Q: What surface of the target does the binder cover?

A: The target is a bacterial cupin domain-containing protein. The binder, an 86-residue minibinder, covers strands bearing charged and hydrophobic side chains, a neighboring helical stretch and the adjoining loops. All structures and binding changes here come from computation, with no measurement to confirm them.

Q: The target sequence is: MAGIETGGFDAPDESRTPERSKIDIVRMGSTTAARFSFQPGWKWSECIKPVAGTDSCQARHVGVVQSGRLHVTHEDGTEAEVGPGNAYVIEPGHDAWVVGDEDYVAFEFETRSVEDYAKGS

The starting binder is: QNYSEREMYENFKIVGPIMLKYAKDKGLKHDSNAAFIKSMSDKDKLEFARWAHKNYPKEIAETGMSEKELAKFLDKMYDYAQALHV

Predicted structure:
């Protein structure tokens, strides 16, 4: 494992384009960086739920908002809205939607355990 | 059979909900689409594909997939879901 690993979101390792979405993935060993770009009208339960097949989003998100605003609801009854410069942790069990007419852009980071990374992808 | 990113999403959007209805009809555990597909043998995938063609013929026709193609498509759905981080 090199002591420095880099990548760029303009040449990502993977991209997905669900409805009103662009998800760009940069893989750096056991760490994955993601750039999420969601258009106005995006809602997880409308755009992603049909492919995920879960009642709510079960991903854990740790990130920071670059631009736009996102409203988040959690099954524990809490809600929050995040916007530019806000950092966040969103635990599994949530829904979310873009607020207003501006694209939402955020960056997230996730580090897998050594065991999970070794099983690969 | 290679699918563009848009084709993968649009076909998955059609097939995913049908797969949930299949699990409910058969009394099978469905924690997520990825988990459900992971639990399926090749025989199970073909059985689903036949059931989907019989019960949702109009929806499946929109995909343009035969029973065999749909069964193979489940593997691509699994890979798509594993790389989806939202």

What does A83H, in the binder's fifth helix, do?

A: It outperforms the start in silico and becomes the incumbent, the design that further edits build on. Alanine rests against target R16, whereas histidine only grazes target E14 and R16, and binder V86 loses its backbone hydrogen bond to target W44. These contacts do not explain the gain.

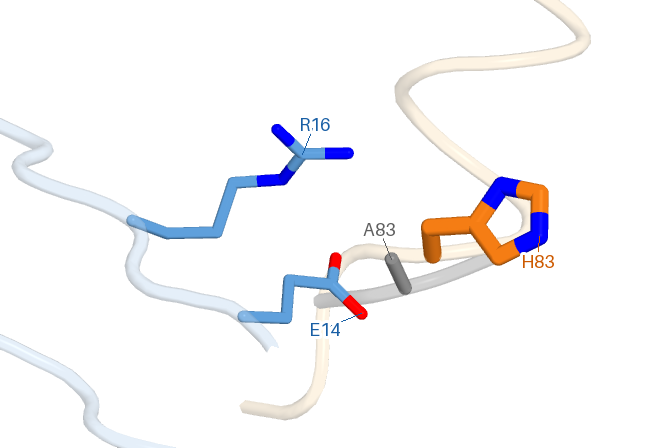
A83H beside target E14 and R16, with the old side chain gray, the new one orange and target residues blue. Throughout, dashed lines are the polar contacts of just the one model drawn; some don't hold up in repeat predictions, and the text doesn't count them.

Q: What about P17M in the first helix with V86M at the C-terminus?

A: The pair is predicted to destabilize the complex greatly and is dropped. In the incumbent, P17 touches target P50, and V86 sits against target I23, F36 and I48. The variant has no reliable placement, so neither edit can be singled out.

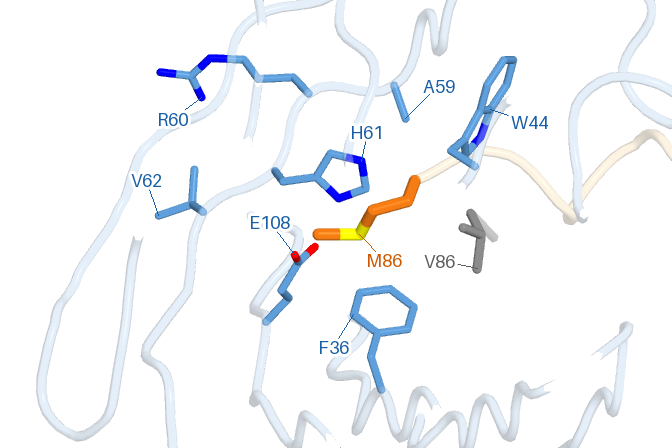
V86M, laid onto the earlier design's pose, near target F36, W44 and H61.

Q: And A81I, in the fifth helix?

A: This edit is predicted to stabilize the complex and is kept. Alanine makes no consistent contact, while isoleucine reaches target V51. The added hydrophobic packing probably outweighs the loss of a salt bridge between binder E5 and target R16.

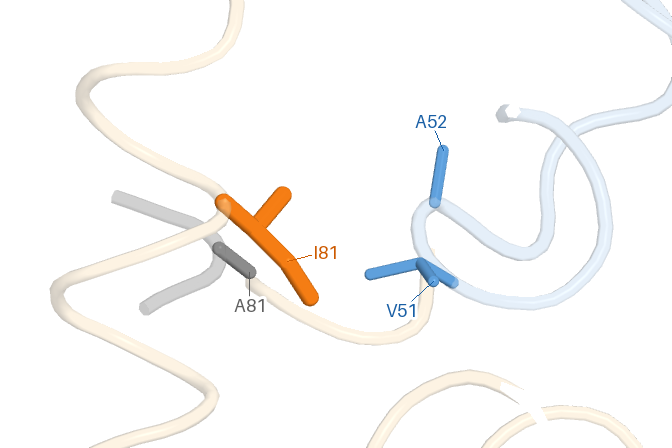
A81I with target V51 and A52.

Q: How does H83D fare?

A: It underperforms in silico, so histidine stays. Aspartate replaces light contacts with salt bridges to target R16 and R27, but also lies close to target E14. Repulsion between those acids may cost more than the bridges return.

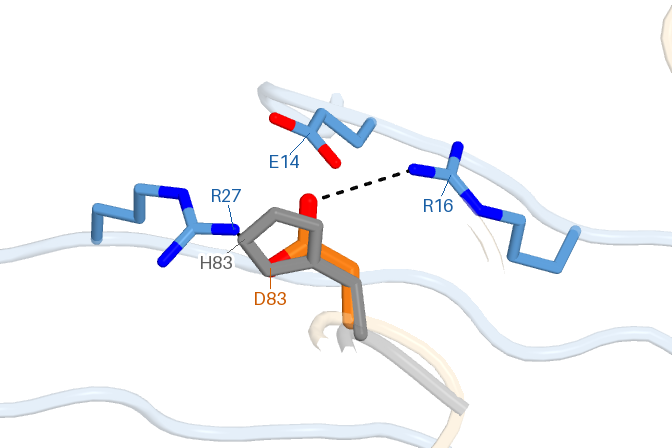
H83D among target E14, R16 and R27.

Q: What happens with Y9R, in the first helix?

A: The design falls far short, underperforming the incumbent in silico. Tyrosine lies against target P18, E19 and V51 and hydrogen-bonds to the backbone of C47. Arginine keeps target P18 and E19 but bonds to the T17 backbone instead, and binder P17 leaves target P50. Losing hold of the target's helical stretch seems costly, despite new contacts from binder H83 and L84.

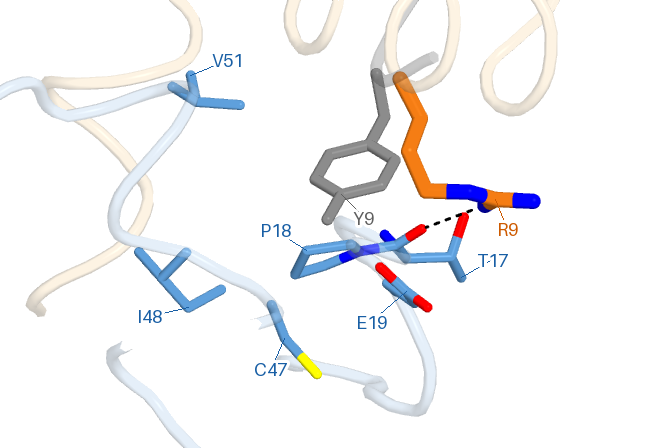
Y9R with target T17, P18, E19, C47 and V51.

Q: And R6K with K13E, in the same helix?

A: Together they are predicted to destabilize the complex severely, and no dependable pose emerges. Binder R6 only brushes target T17 and E19, but K13 forms a salt bridge with target E19 and touches P50. A glutamate there might repel that acid, though this design alone cannot separate the edits.

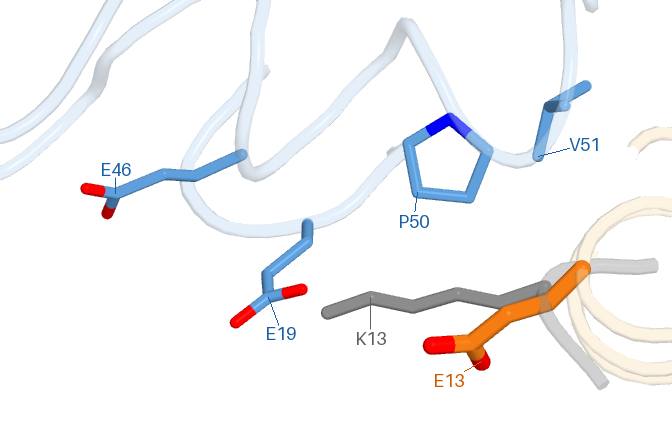
K13E near target E19, E46, P50 and V51.

Q: What does V86Y do?

A: It underperforms the incumbent in silico. Valine nestles among target I23, F36, F38 and I48, with a backbone hydrogen bond to W44. Tyrosine retains only F36 and I48 of these, suggesting that its rigid, polar-tipped ring fits this hydrophobic patch poorly.

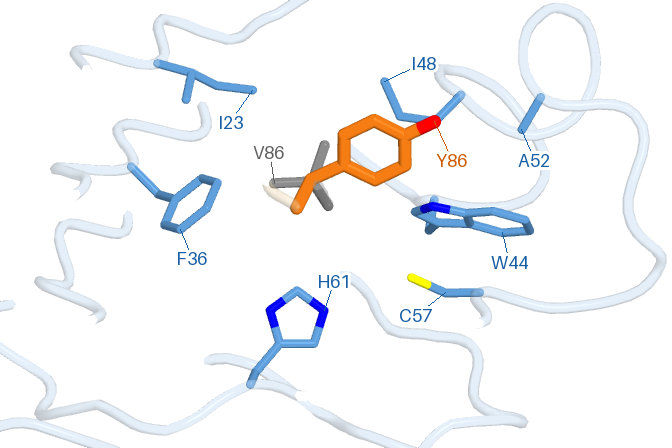
V86Y with target I23, F36, W44 and I48.

Q: And the smaller V86A?

A: A large destabilization is predicted, so valine remains. Alanine holds none of valine's contacts steadily, probably because it is too short to reach the patch. A new contact between binder H85 and target A59 does not compensate.

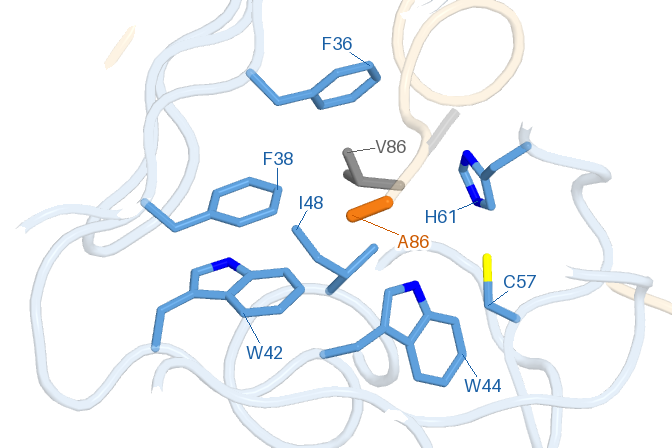
V86A with target F36, F38, W44 and I48.

Q: What about N33G, in the second helix?

A: It underperforms heavily in silico and cannot be placed with confidence. Asparagine hydrogen-bonds to the backbone of target V51, pairs backbone to backbone with A52, and lies against A52 and G53. Glycine has no side chain to offer and may also loosen the binder's helix.

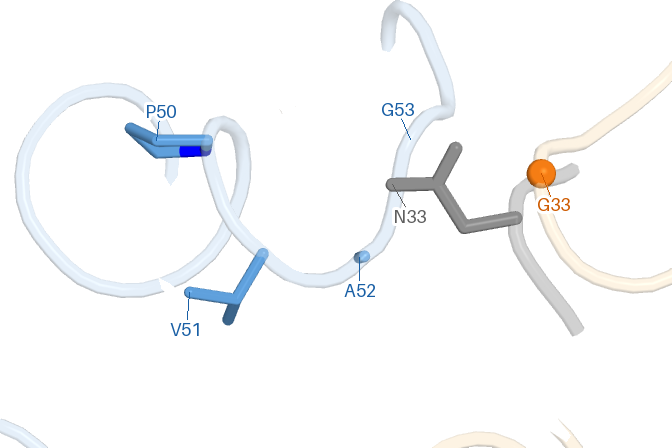
N33G beside target P50, V51, A52 and G53.

Q: How do Y9F and K13I do together?

A: They are predicted to destabilize the complex greatly, leaving its arrangement uncertain. Phenylalanine lacks the hydroxyl that bonds to the backbone of target C47, and isoleucine cannot form a salt bridge with target E19. How much either matters is unresolved.

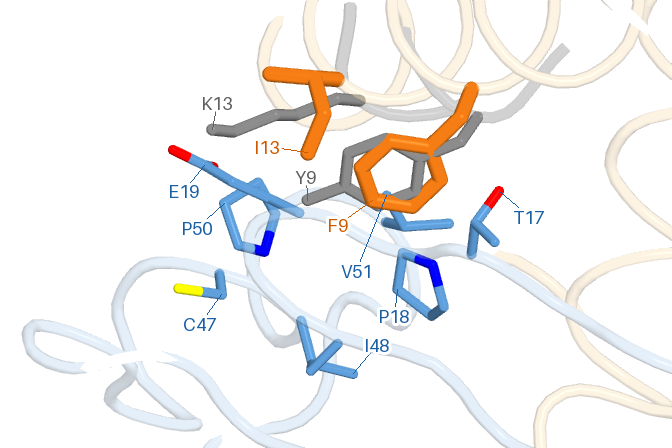
Y9F and K13I with target P18, E19, C47, P50 and V51.

Q: And N33R with H85Q, in the binder's tail?

A: This design underperforms by a wide margin in silico, again without a trustworthy pose. Binder H85 only skims target F36 and H61, so disrupting N33's bonds to the target backbone is the likelier cause, but neither edit is isolated.

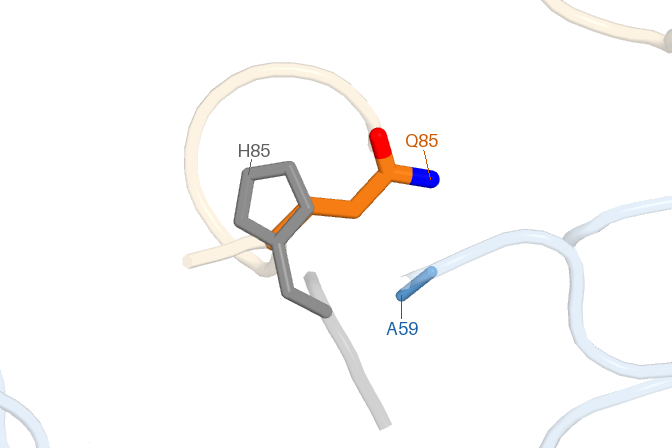
H85Q, laid onto the earlier design's pose, near target A59.

Q: What does D31Y do, in the loop before the second helix?

A: It is predicted to destabilize the complex sharply and is discarded. Both side chains make only glancing contact with target G53 and T54. Binder I81 loses its contact with target V51, which hints at a wider shift, but the local contacts offer no explanation.

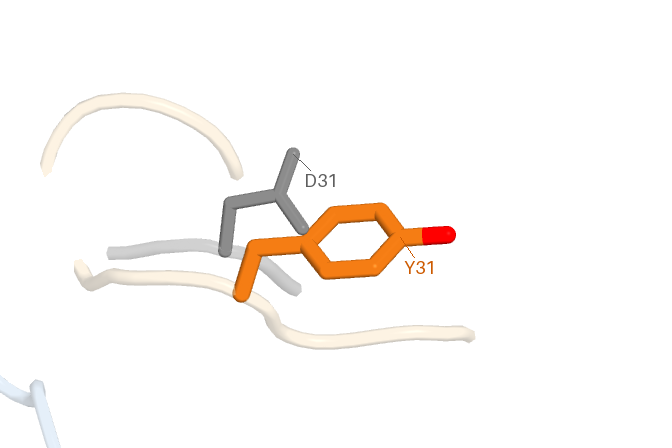
D31Y, with no target residue close enough to be drawn.

Q: What about R6K alone?

A: It performs about level with the incumbent in silico, and arginine stays. The faint contacts with target T17 and E19 fade, while binder H83 settles against target E14. This points to K13E as the main liability in the earlier pair.

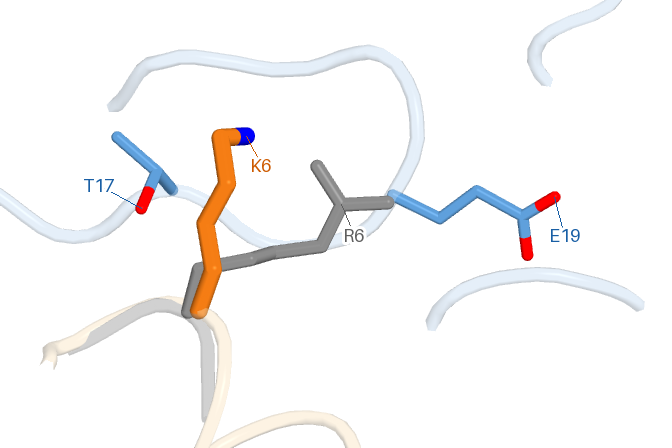
R6K near target T17 and E19.

Q: And F12A, in the first helix?

A: The design outperforms the incumbent in silico and replaces it. Alanine touches target V51 just as phenylalanine does, and binder E5 regains its salt bridge with target R16. Removing the ring may let the helix seat better.

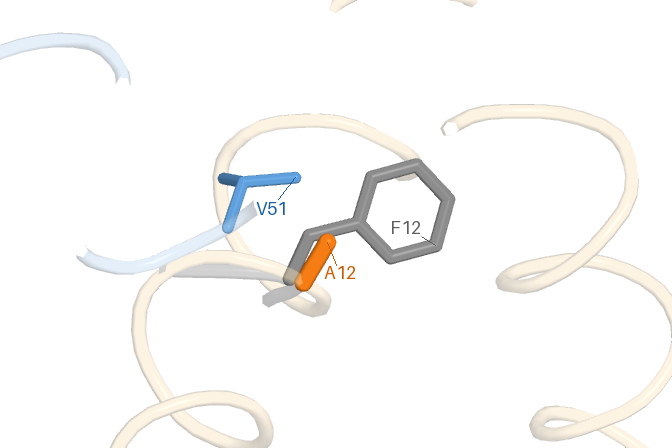
F12A beside target V51.

Q: How does E5D with K13Y, both in that helix, fare?

A: The pair is predicted to stabilize the complex, and both edits carry forward. Aspartate keeps glutamate's packing and salt bridge with target R16 and its bond to the T17 backbone, and adds a hydrogen bond to that threonine's side chain. Tyrosine gives up the salt bridge with target E19, but bonds to the E46 backbone and extends the packing from P50 to C47 and V51. Either edit, or both, could supply the gain.

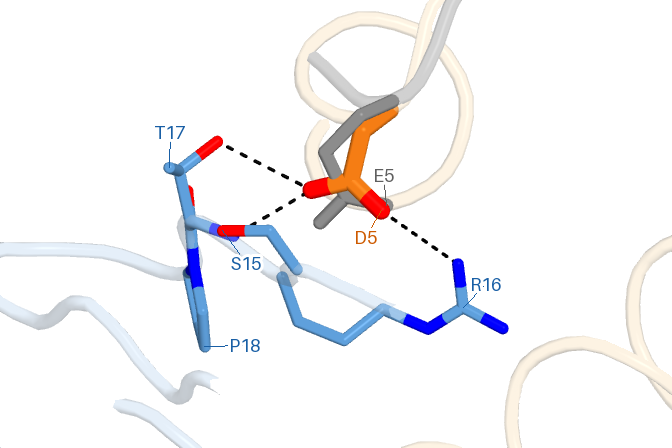
E5D with target S15, R16, T17 and P18.

Q: What does Y9L do?

A: It strongly underperforms the new incumbent in silico. Leucine still meets target P18 and E19 but loses C47 and V51, including the backbone hydrogen bond. Binder D5 also loses its salt bridge to target R16, and binder N33 its bond to target P50. As with arginine, the replacement apparently cannot span the target's loop and helix as tyrosine does.

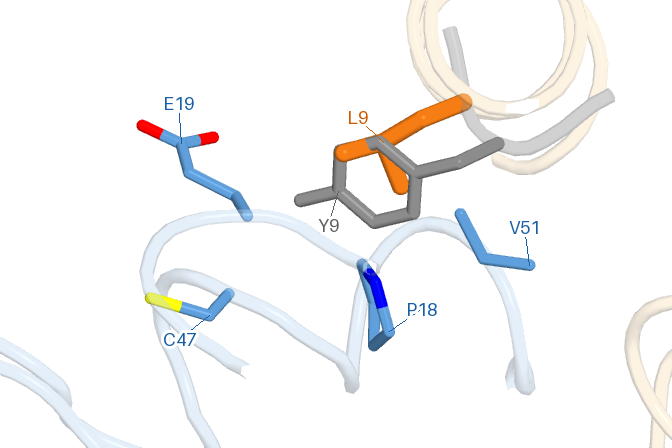
Y9L with target P18, E19, C47 and V51.

Q: And V86M alone?

A: Predicted stability is essentially unchanged, so valine is retained. Methionine keeps target I23, F38 and I48, trades F36 for W42, and makes a backbone hydrogen bond to W44. A flexible hydrophobic chain seems acceptable here, which casts suspicion on P17M in the earlier pair, although the incumbent has since changed.

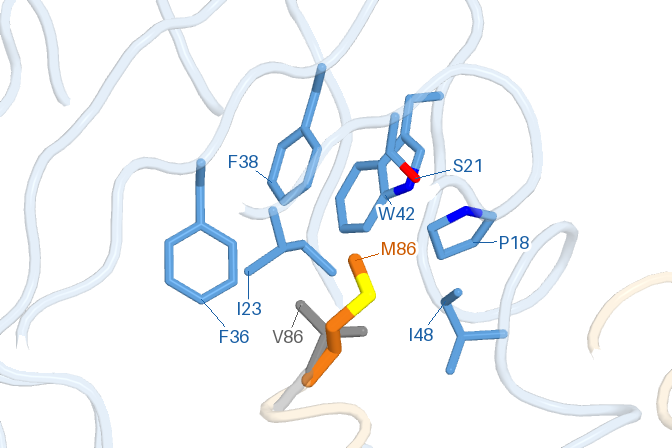
V86M among target I23, F36, F38, W42 and I48.

Q: Which design is best overall?

A: The one carrying E5D, F12A, K13Y, A81I and A83H, which far outperforms the start in silico and has a confidently predicted interface. Its sequence is: QNYSDREMYENAYIVGPIMLKYAKDKGLKHDSNAAFIKSMSDKDKLEFARWAHKNYPKEIAETGMSEKELAKFLDKMYDYIQHLHV

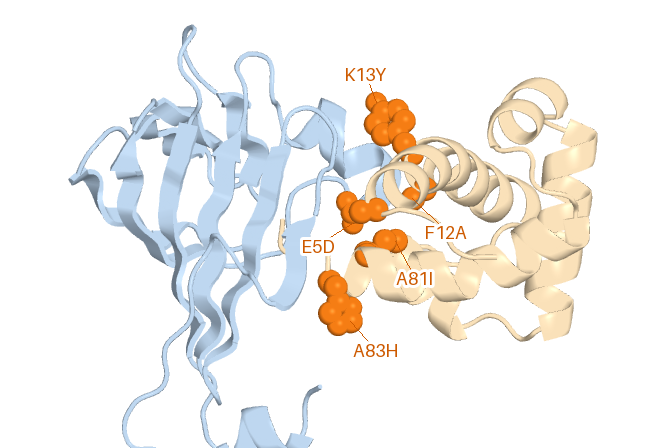
The whole final complex, with the target pale blue, the binder pale orange and side chains that differ from the start as orange spheres.

Q: What does this target want from a binder?

A: The predictions favor hydrophobic packing around target V51, combined with hydrogen bonds to the nearby backbone. On the binder, that means tyrosine at 9, asparagine at 33, isoleucine at 81 and a small alanine at 12. Position 86 needs a medium-sized nonpolar side chain, valine or methionine, for the patch around target I23, F38 and I48. Aspartate at 5, facing target R16 and T17, and tyrosine at 13, against the target's helix, are favored as a pair. Histidine is preferred at 83, and either arginine or lysine serves at 6.

The predictions disfavor arginine or leucine at 9, glycine at 33, alanine or tyrosine at 86, and tyrosine at 31. They also argue against placing acids near the target's own, at binder position 83 and probably 13, and more tentatively against replacing binder P17.